Side-chain substitutions in a nanobody against a Leptospira UTRA domain protein

The target is a UTRA domain-containing protein from Leptospira, and the sequence used here may be just one domain of it. The site spans several strands and neighboring loops, with a mixture of charged, polar and hydrophobic side chains.

Target sequence: MGHLVEGSTFSIHDSHSEYESLVNPGEEFEFHPWLASRIRDRIGMPDSILRLQEISCDEASCPVTETRVEVLRGQTLEPLYLFRFGRRKEQISKLDFQLSFERQKKLS

The binder is a nanobody of 120 residues, which starts as: EVQLVESGGGVVQPGGSLRLSCAASGFTLRYSSMTWYRQAAGIERELIARIYSSGEILYVDSVKGRFTISRDNSENTMYLQMNSLRAEDTGLYYCAKEHLRPGEDPTLIWGQGTLVTVSS

Backbone model:
């Protein structure tokens, strides 16, 4: 019986991005009218690069899709914040955002 | 099993060039977000360049114009071409693969590192 350990070579299960988009400061994502601006406004980082991914797990035991948005410092590409949504990128509501904002994870 | 093995480090004079390699096994490198980091003595690792699964490439300001990421899909290997090297580029260079699972925190899988020394 194997053990899963972060960074381990044992039984590492991985997902892949089904979609990925990066937007520069001042840009919105093509598929969502307010998400980029709201993120930048609420965290106070208008000069950030935002990286959005939709990821899916290939395993039957992990049949979910998650949309993530990382907030990157422009000069160093340091990932500063991570927003996670249990929705497709086009369907993120303001309630989804508020809940994710309350739970967002600072990455540094 | 996922493994990353860096190579190509060495001693070089200022202004010189080196090409680092990151040989990957256990996953298809082409479809992963991959990062080069470096670590000078006494400081934390710093991100220097990243290629995203979208194909977009970003560099930190200190290496733009001097360093280039590339991939060789047939060899499942990522490269870092380093030109116009400076003493400040001295350090241990690591490649890293993004580990993704829905609902889990993002993590990195690291190679062992390869040493680059820029000295006269």
């Amino acid at each position: 019986m194997g053990h899963l350990v972060e960074g381990s070579t044992f039984s590492i299960h991985d997902s892949h991005s089904e979609y990925e988009s990066l937007v520069n400061p001042g840009e919105e994502f093509e598929f969502h009218p307010w998400l980029a601006s709201r993120i930048r406004d609420r965290i106070g980082m208008p000069d950030s690069i935002l990286r959005l991914q939709e990821i899916s797990c290939d395993e039957a035991s992990c049949p979910v899709t998650e949309t993530r948005v990382e907030v990157l410092r422009g000069q160093t590409l340091e990932p500063l914040y991570l927003f996670r949504f249990g929705r497709r990128k086009e369907q993120i509501s303001k309630l989804d955002f508020q809940l994710s904002f309350e739970r967002q994870k600072k990455l540094s | 099993e996922v493994q990353l093995v860096e190579s190509g480090g060495g001693v070089v004079q200022p202004g010189g060039s080196l090409r680092l390699s990151c040989a990957a096994s256990g996953f298809t490198l082409r479809y992963s977000s991959m990062t080069w980091y470096r670590q000078a003595a006494g400081i934390e690792r710093e991100l220097i360049a990243r290629i995203y699964s979208s194909g977009e490439i970003l560099y930190v300001d200190s290496v733009k114009g001097r360093f280039t990421i590339s991939r060789d899909n047939s060899e499942n290997t990522m490269y870092l071409q380093m030109n116009s090297l400076r003493a400040e580029d001295t350090g241990l260079y690591y490649c890293a693969k993004e580990h993704l699972r829905p609902g889990e925190d993002p993590t990195l899988i690291w190679g062992q590192g390869t040493l680059v020394t820029v000295s006269s």

Every structure and binding outcome here comes from computation, and none has been measured. Residues are numbered sequentially along each chain, without an antibody numbering scheme. Each round makes substitutions in the working design, meaning the best binder so far, and is judged against it.

Does the variant with S54Y and R101W gain or lose affinity for the target? It is predicted to lose a great deal. In the starting design, Ser54 of CDR2 lies against target Glu20, and Arg101 of CDR3 forms a salt bridge with target Glu59. Both become bulky aromatics, and the variant cannot be placed reliably. Tryptophan cannot keep the salt bridge, but either substitution could be responsible.

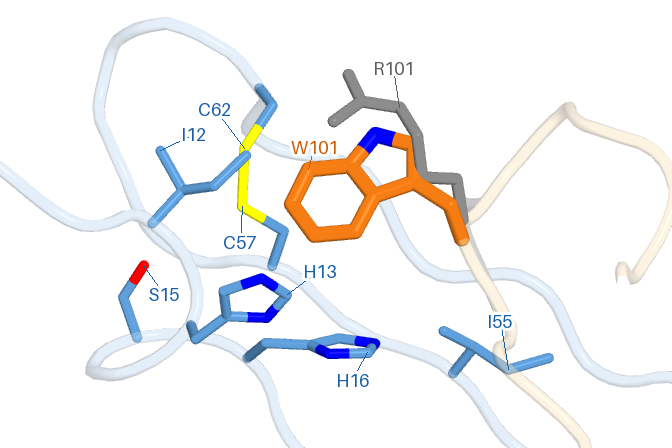
R101W near target His13, Ile55 and Cys57, with the old side chain in gray, the new one in orange and target residues in blue. Each close-up shows one of several predicted models, with close polar atoms joined by dashes; the text follows the consensus of the predictions, so the two can differ.

How would S53R with P106L change the binder's engagement with the target? The pair weakens predicted engagement. Binder Ser53 hydrogen-bonds to target Glu20, while Pro106 in CDR3 rests on target Leu82 and Leu107. An arginine might seem a good partner for a glutamate, but no dependable complex emerges to show such a pairing, and the two effects cannot be separated.

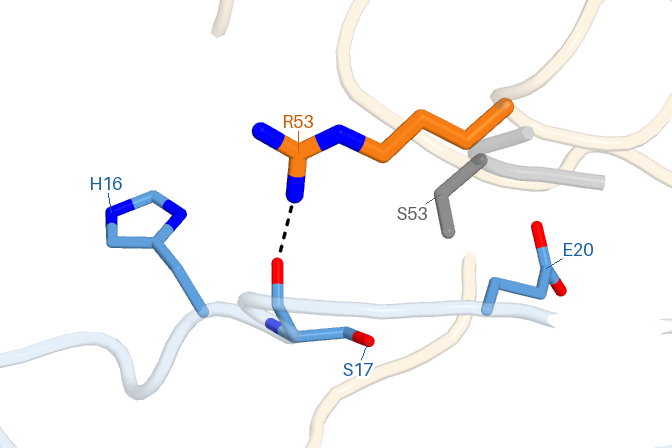
S53R beside target His16, Ser17 and Glu20.

How does Y59A change affinity for the target? It is expected to lower it. Tyr59 in CDR2 only grazes target Leu77, yet with alanine the binding geometry becomes uncertain. So slight a contact does not explain the loss, although the ring may help support the nanobody's own structure.

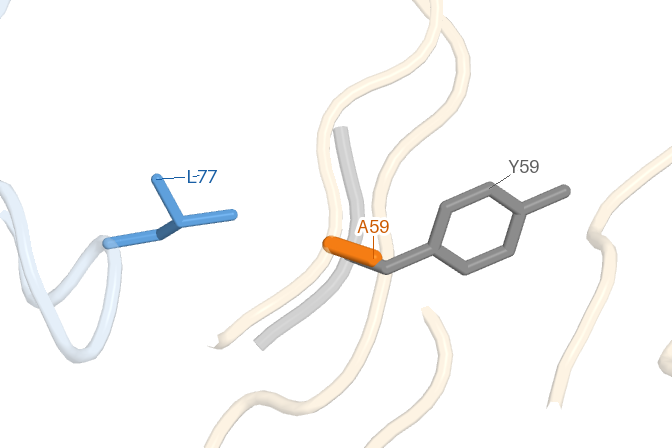
Y59A with target Leu77.

Does the L100Q variant gain or lose affinity? Neither; predicted affinity is about the same, and leucine stays. Leu100 in CDR3 packs against target Ser15 and Ile55, with backbone hydrogen bonds to target Asp14 and Ser15. Glutamine keeps only the Ile55 contact and bonds instead to target Gln53 and Arg68, while binder Pro106 loses touch with target Leu107. The gains and losses appear to cancel.

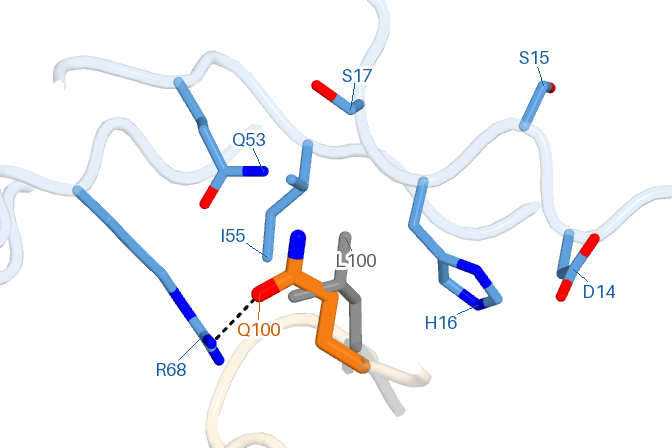
L100Q among target Asp14, Ser15, Gln53, Ile55 and Arg68.

How would S33D change engagement with the target? It weakens modelled engagement. Ser33 in CDR1 makes only glancing contact with target Arg51. Aspartate could in principle pair with that arginine, but the variant has no well-defined placement. The position may suit nothing larger than serine, and nearby target Glu20 could also repel an added acid.

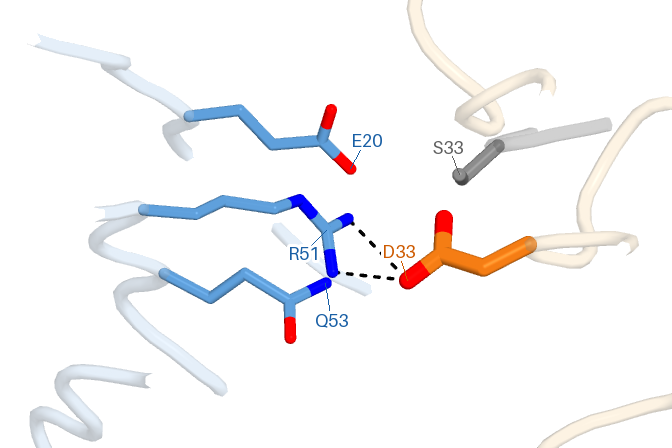
S33D near target Glu20, Arg51 and Gln53.

How do S54N and L100I together change affinity? They raise it in the prediction, and both enter the working design. Binder Asn54 still lies against target Glu20 and now uses its side chain to hydrogen-bond to that residue's backbone. Binder Ile100 preserves leucine's backbone bonds and its packing on target Ser15 and Ile55, though binder Pro106 parts from target Leu107. The new amide bond or a better fit of the branched isoleucine could explain the gain, but neither is tested alone.

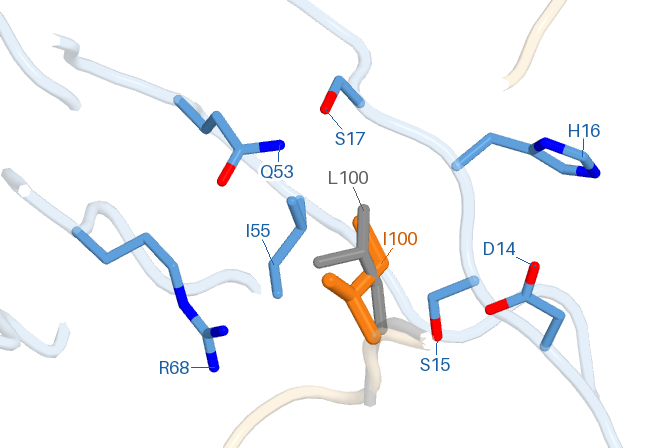
L100I among target Asp14, Ser15, His16 and Ile55.

Does the E98D variant gain or lose affinity for the target? It suffers a large predicted loss. Glu98 in CDR3 forms a salt bridge with target Arg51, despite lying close to the like charge of target Glu70. Aspartate keeps the charge but is shorter by a methylene group, and no reliable complex results. Reach therefore seems to matter here, since the negative charge alone is not enough.

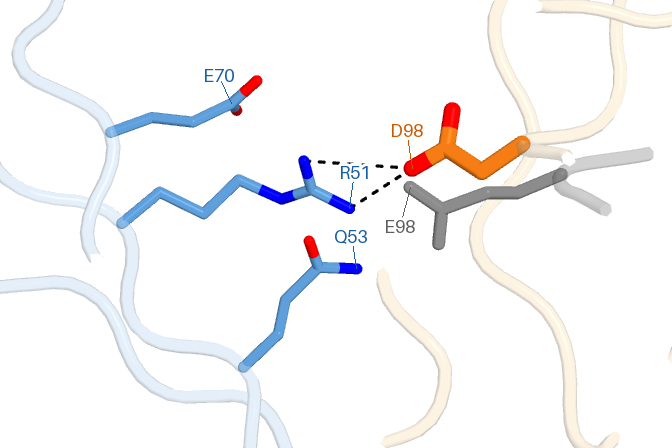
E98D with target Arg51, Gln53 and Glu70.

How would E98Q with G103R change engagement? Computed engagement becomes much weaker. Glutamine has the length of binder Glu98 but lacks the charge for a salt bridge with target Arg51. Binder Gly103, whose backbone bonds to target Glu66, acquires a long side chain where it had none. Either could unsettle CDR3, and the variant's placement is too uncertain to tell which.

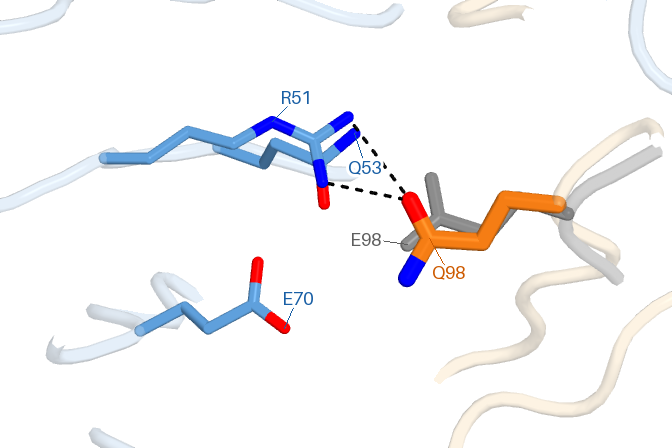
E98Q with target Arg51, Gln53 and Glu70.

How do E98A and H99F change affinity? They are predicted to lower it sharply, leaving no trustworthy binding arrangement. Alanine removes the salt bridge to target Arg51. Binder His99 both touches and hydrogen-bonds to target Asp14, and phenylalanine offers a ring without the nitrogens needed for that bond. The result fits a need for glutamate at binder position 98, though the histidine's share is unknown.

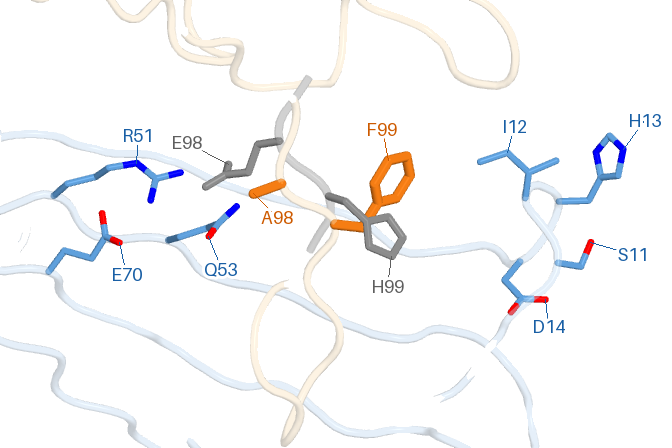
H99F and E98A near target Ile12, Asp14, Arg51 and Glu70.

Does the variant with R50Y and G103Y gain or lose affinity? It is expected to lose heavily. Arg50 in CDR2 sits near target Arg51, so removing its charge might look helpful. However, tyrosine also replaces binder Gly103, where the backbone approaches target Glu66 closely enough to bond. Crowding there is plausible, but with paired substitutions and no settled complex, the cause remains open.

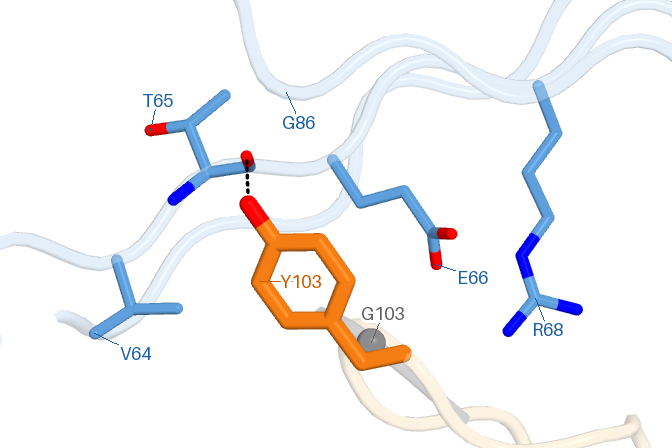
G103Y beside target Val64, Glu66 and Arg68.

How would S33T with S53Y change the binder's engagement? The pair weakens it in the model. Binder Thr33 hydrogen-bonds to target Glu20 and Arg51, where serine hardly made contact. Binder Tyr53 lies against target Ser17 and Glu20, keeping the backbone bond to Glu20 but losing serine's side-chain bond. Binder Asn54 also gains a backbone bond to that glutamate. The added contacts evidently fail to compensate, perhaps because these positions favor small side chains.

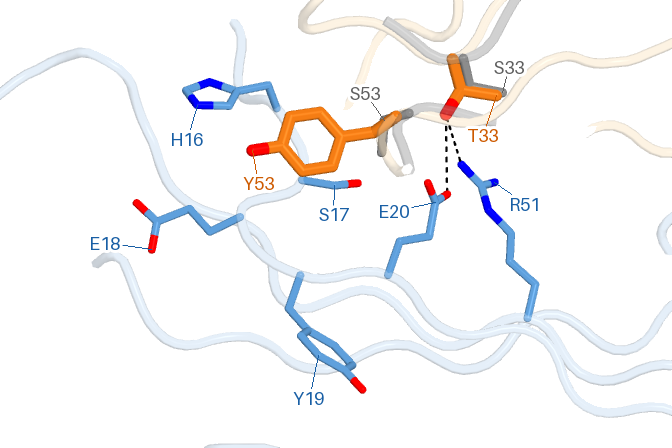
S53Y and S33T near target Ser17, Glu20 and Arg51.

How does S32Y change affinity for the target? It raises predicted affinity and is carried forward. Ser32 in CDR1 has no consistent contact, whereas tyrosine reaches target Asp14 and His16, and neighboring binder Tyr31 now settles against His16 too. Backbone bonds from binder Ser53 to target Glu20 and from binder Ile100 to target Ser15 drop out. The broad surface of an aromatic ring, placed where serine falls short, seems to outweigh those losses.

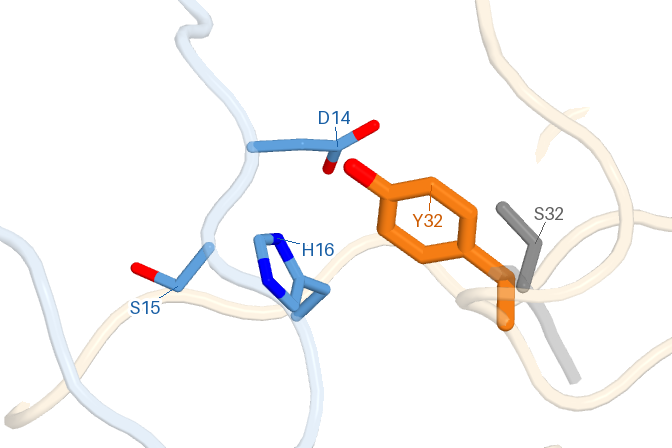
S32Y with target Asp14, Ser15 and His16.

Does the S53N variant gain or lose affinity? It loses computed affinity. The hydroxyl of binder Ser53 hydrogen-bonds to target Glu20. Asparagine bonds instead to the backbone of target Ser17 and holds Glu20 only through its own backbone, while binder Pro102 loses contact with target Ser56. As with the arginine and tyrosine variants, the result suggests that a small hydroxyl suits this spot.

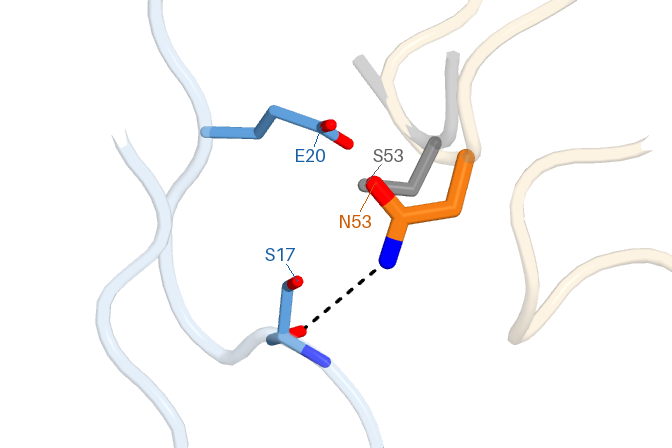
S53N beside target Ser17 and Glu20.

How would D105Q change engagement with the target? It is predicted to weaken it. Asp105 in CDR3 forms a salt bridge with target Arg84, whereas neutral glutamine merely brushes target Leu82, Arg84, Lys105 and Leu107. Binder Ser53 regains its backbone bond to target Glu20, but that apparently cannot replace an acid facing this basic patch.

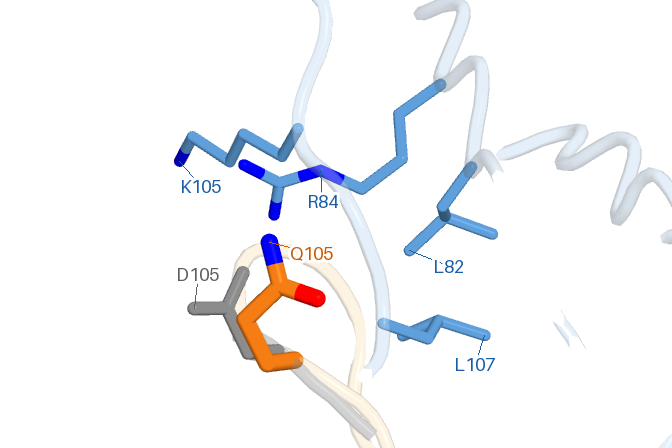
D105Q among target Leu82, Arg84, Lys105 and Leu107.

How do R50K and I100R change affinity? They lower expected affinity greatly, and the variant finds no convincing position on the target. In the working design, binder Arg50 has a salt bridge with target Glu70 despite its closeness to target Arg51, and binder Ile100 nestles against target Ser15, His16 and Ile55. Lysine may not reproduce that bridge, and the new arginine would bring positive charge near target Arg68. Either or both could do the damage.

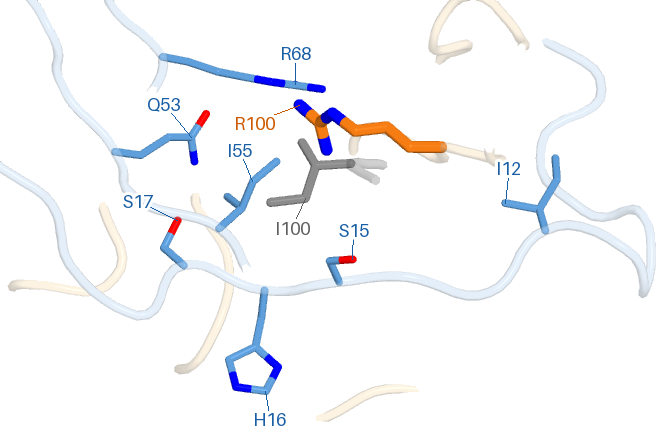
I100R, laid onto the working design's pose, with target Ser15, His16, Ile55 and Arg68.

Does the variant with Y31F and Y52D gain or lose affinity? It loses affinity in the prediction. Binder Phe31 keeps tyrosine's contact with target His16. Binder Tyr52 lies across target Glu20, Leu22 and Arg51, and aspartate gives up the Leu22 contact while forming a salt bridge with Arg51. Binder Ser33 and Arg50 also gain contacts with that arginine, but binder Asp52 and Glu98 now both sit near the negative charge of target Glu20. Lost ring packing and repulsion are likely causes, though Y52D is not isolated.

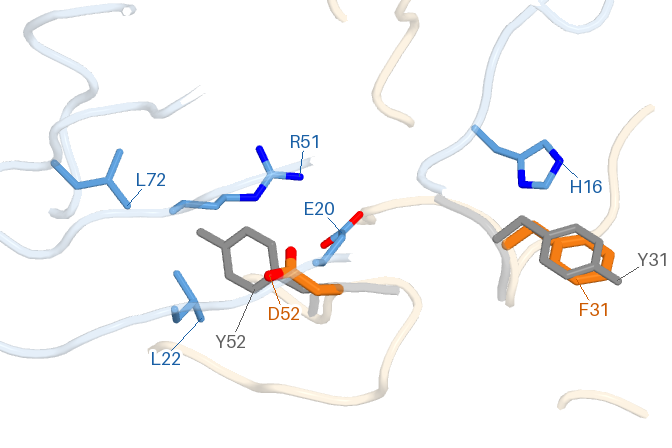
Y52D and Y31F near target His16, Glu20, Leu22 and Arg51.

How would S33T alone change engagement? It weakens modelled engagement. Threonine turns binder Ser33's faint contact with target Arg51 into a hydrogen bond, so the contacts do not explain the decline. The extra methyl group may fit poorly, which would agree with the other variants that enlarge this position.

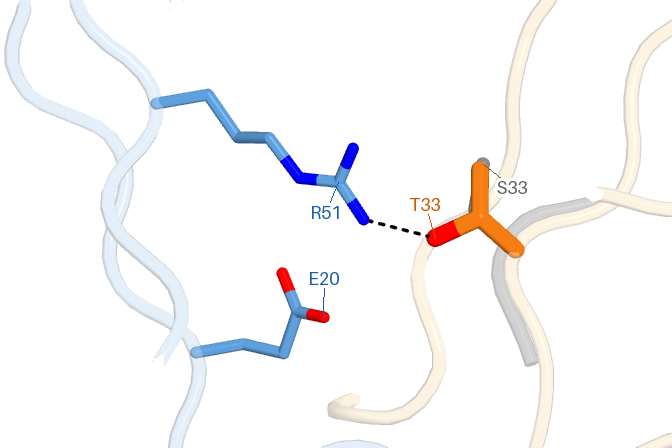
S33T with target Glu20 and Arg51.

How does T107W change affinity for the target? It is expected to leave it about unchanged, so threonine stays. Binder Thr107 has no steady partner, while tryptophan lies against target His3, Leu4 and Val5, and binder Trp110 picks up target Met1. These residues belong to the end of the target chain, which may be too mobile to reward extra packing.

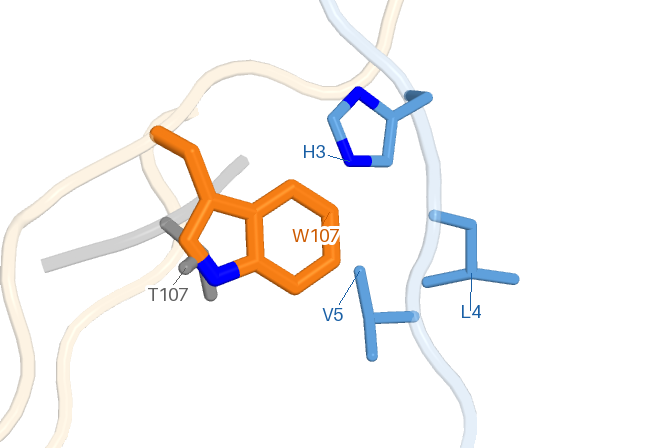
T107W beside target His3, Leu4 and Val5.

Does the Y52F variant gain or lose affinity? It gains predicted affinity and becomes the working design. Binder Phe52 keeps the packing against target Glu20, Leu22 and Arg51 without tyrosine's hydroxyl. Elsewhere, binder Tyr32 adds packing and a hydrogen bond to the backbone of target Ser15, binder Ser53 recovers its backbone bond to target Glu20, and binder Pro102 leaves target Ser56. Taken with the aspartate variant, this suggests that the ring is the useful part and that a polar group here carries a cost.

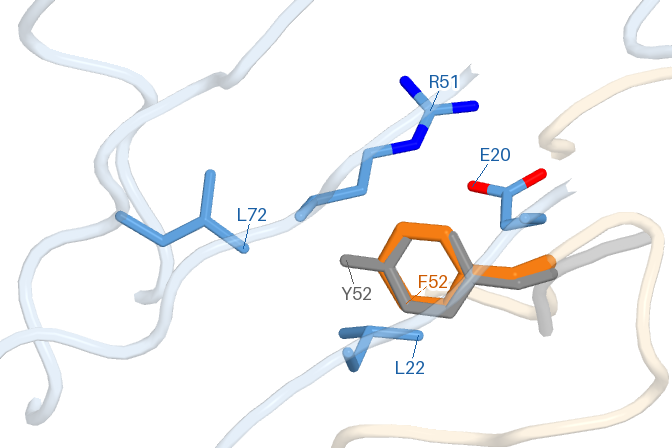
Y52F among target Glu20, Leu22, Arg51 and Leu72.

The best design overall carries S32Y, Y52F, S54N and L100I. It is predicted to bind far better than the starting design, with moderate confidence in the modelled interface.

Final sequence: EVQLVESGGGVVQPGGSLRLSCAASGFTLRYYSMTWYRQAAGIERELIARIFSNGEILYVDSVKGRFTISRDNSENTMYLQMNSLRAEDTGLYYCAKEHIRPGEDPTLIWGQGTLVTVSS

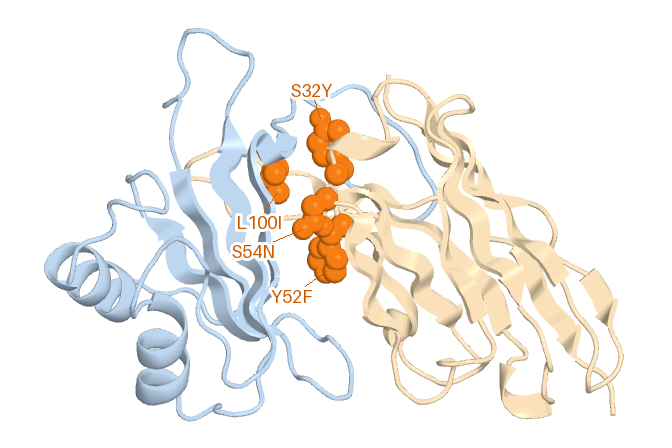
The whole final complex, with the target in pale blue, the binder in pale orange and side chains that differ from the start as orange spheres.

The predictions favor a CDR3 that matches the target's charges. Binder Lys97 and Arg101 pair with target Asp14 and Glu59, binder Glu98 with target Arg51, and binder Asp105 with target Arg84 and Lys105. Single substitutions support the full length of glutamate at binder position 98 and an acid at 105. Between them, binder His99 bonds to target Asp14, binder Ile100 and Pro102 cover target Ile55, and binder Gly103 bonds through its backbone. Position 100 also tolerates leucine or glutamine.

Around that loop, the predictions favor aromatic binder residues at 32 and 52, with tyrosine against target Asp14 to His16 and phenylalanine across target Glu20, Leu22 and Arg51. They favor serine at binder positions 33 and 53 and keeping binder Tyr59, while Asn54 is supported only together with Ile100. Binder Leu47, Leu58 and Val60 form a hydrophobic contact with target Leu77, though none is varied here.

The substitutions to avoid are those that shorten or neutralize binder Glu98, neutralize Asp105, or enlarge Ser33 or Ser53. Paired substitutions also cast doubt on bulk at binder position 103, arginine at 100 and an acid at 52. An added hydrogen bond or peripheral contact is not enough by itself, and the variants predicted to bind better all keep the main charge pairs while refining the fit around them.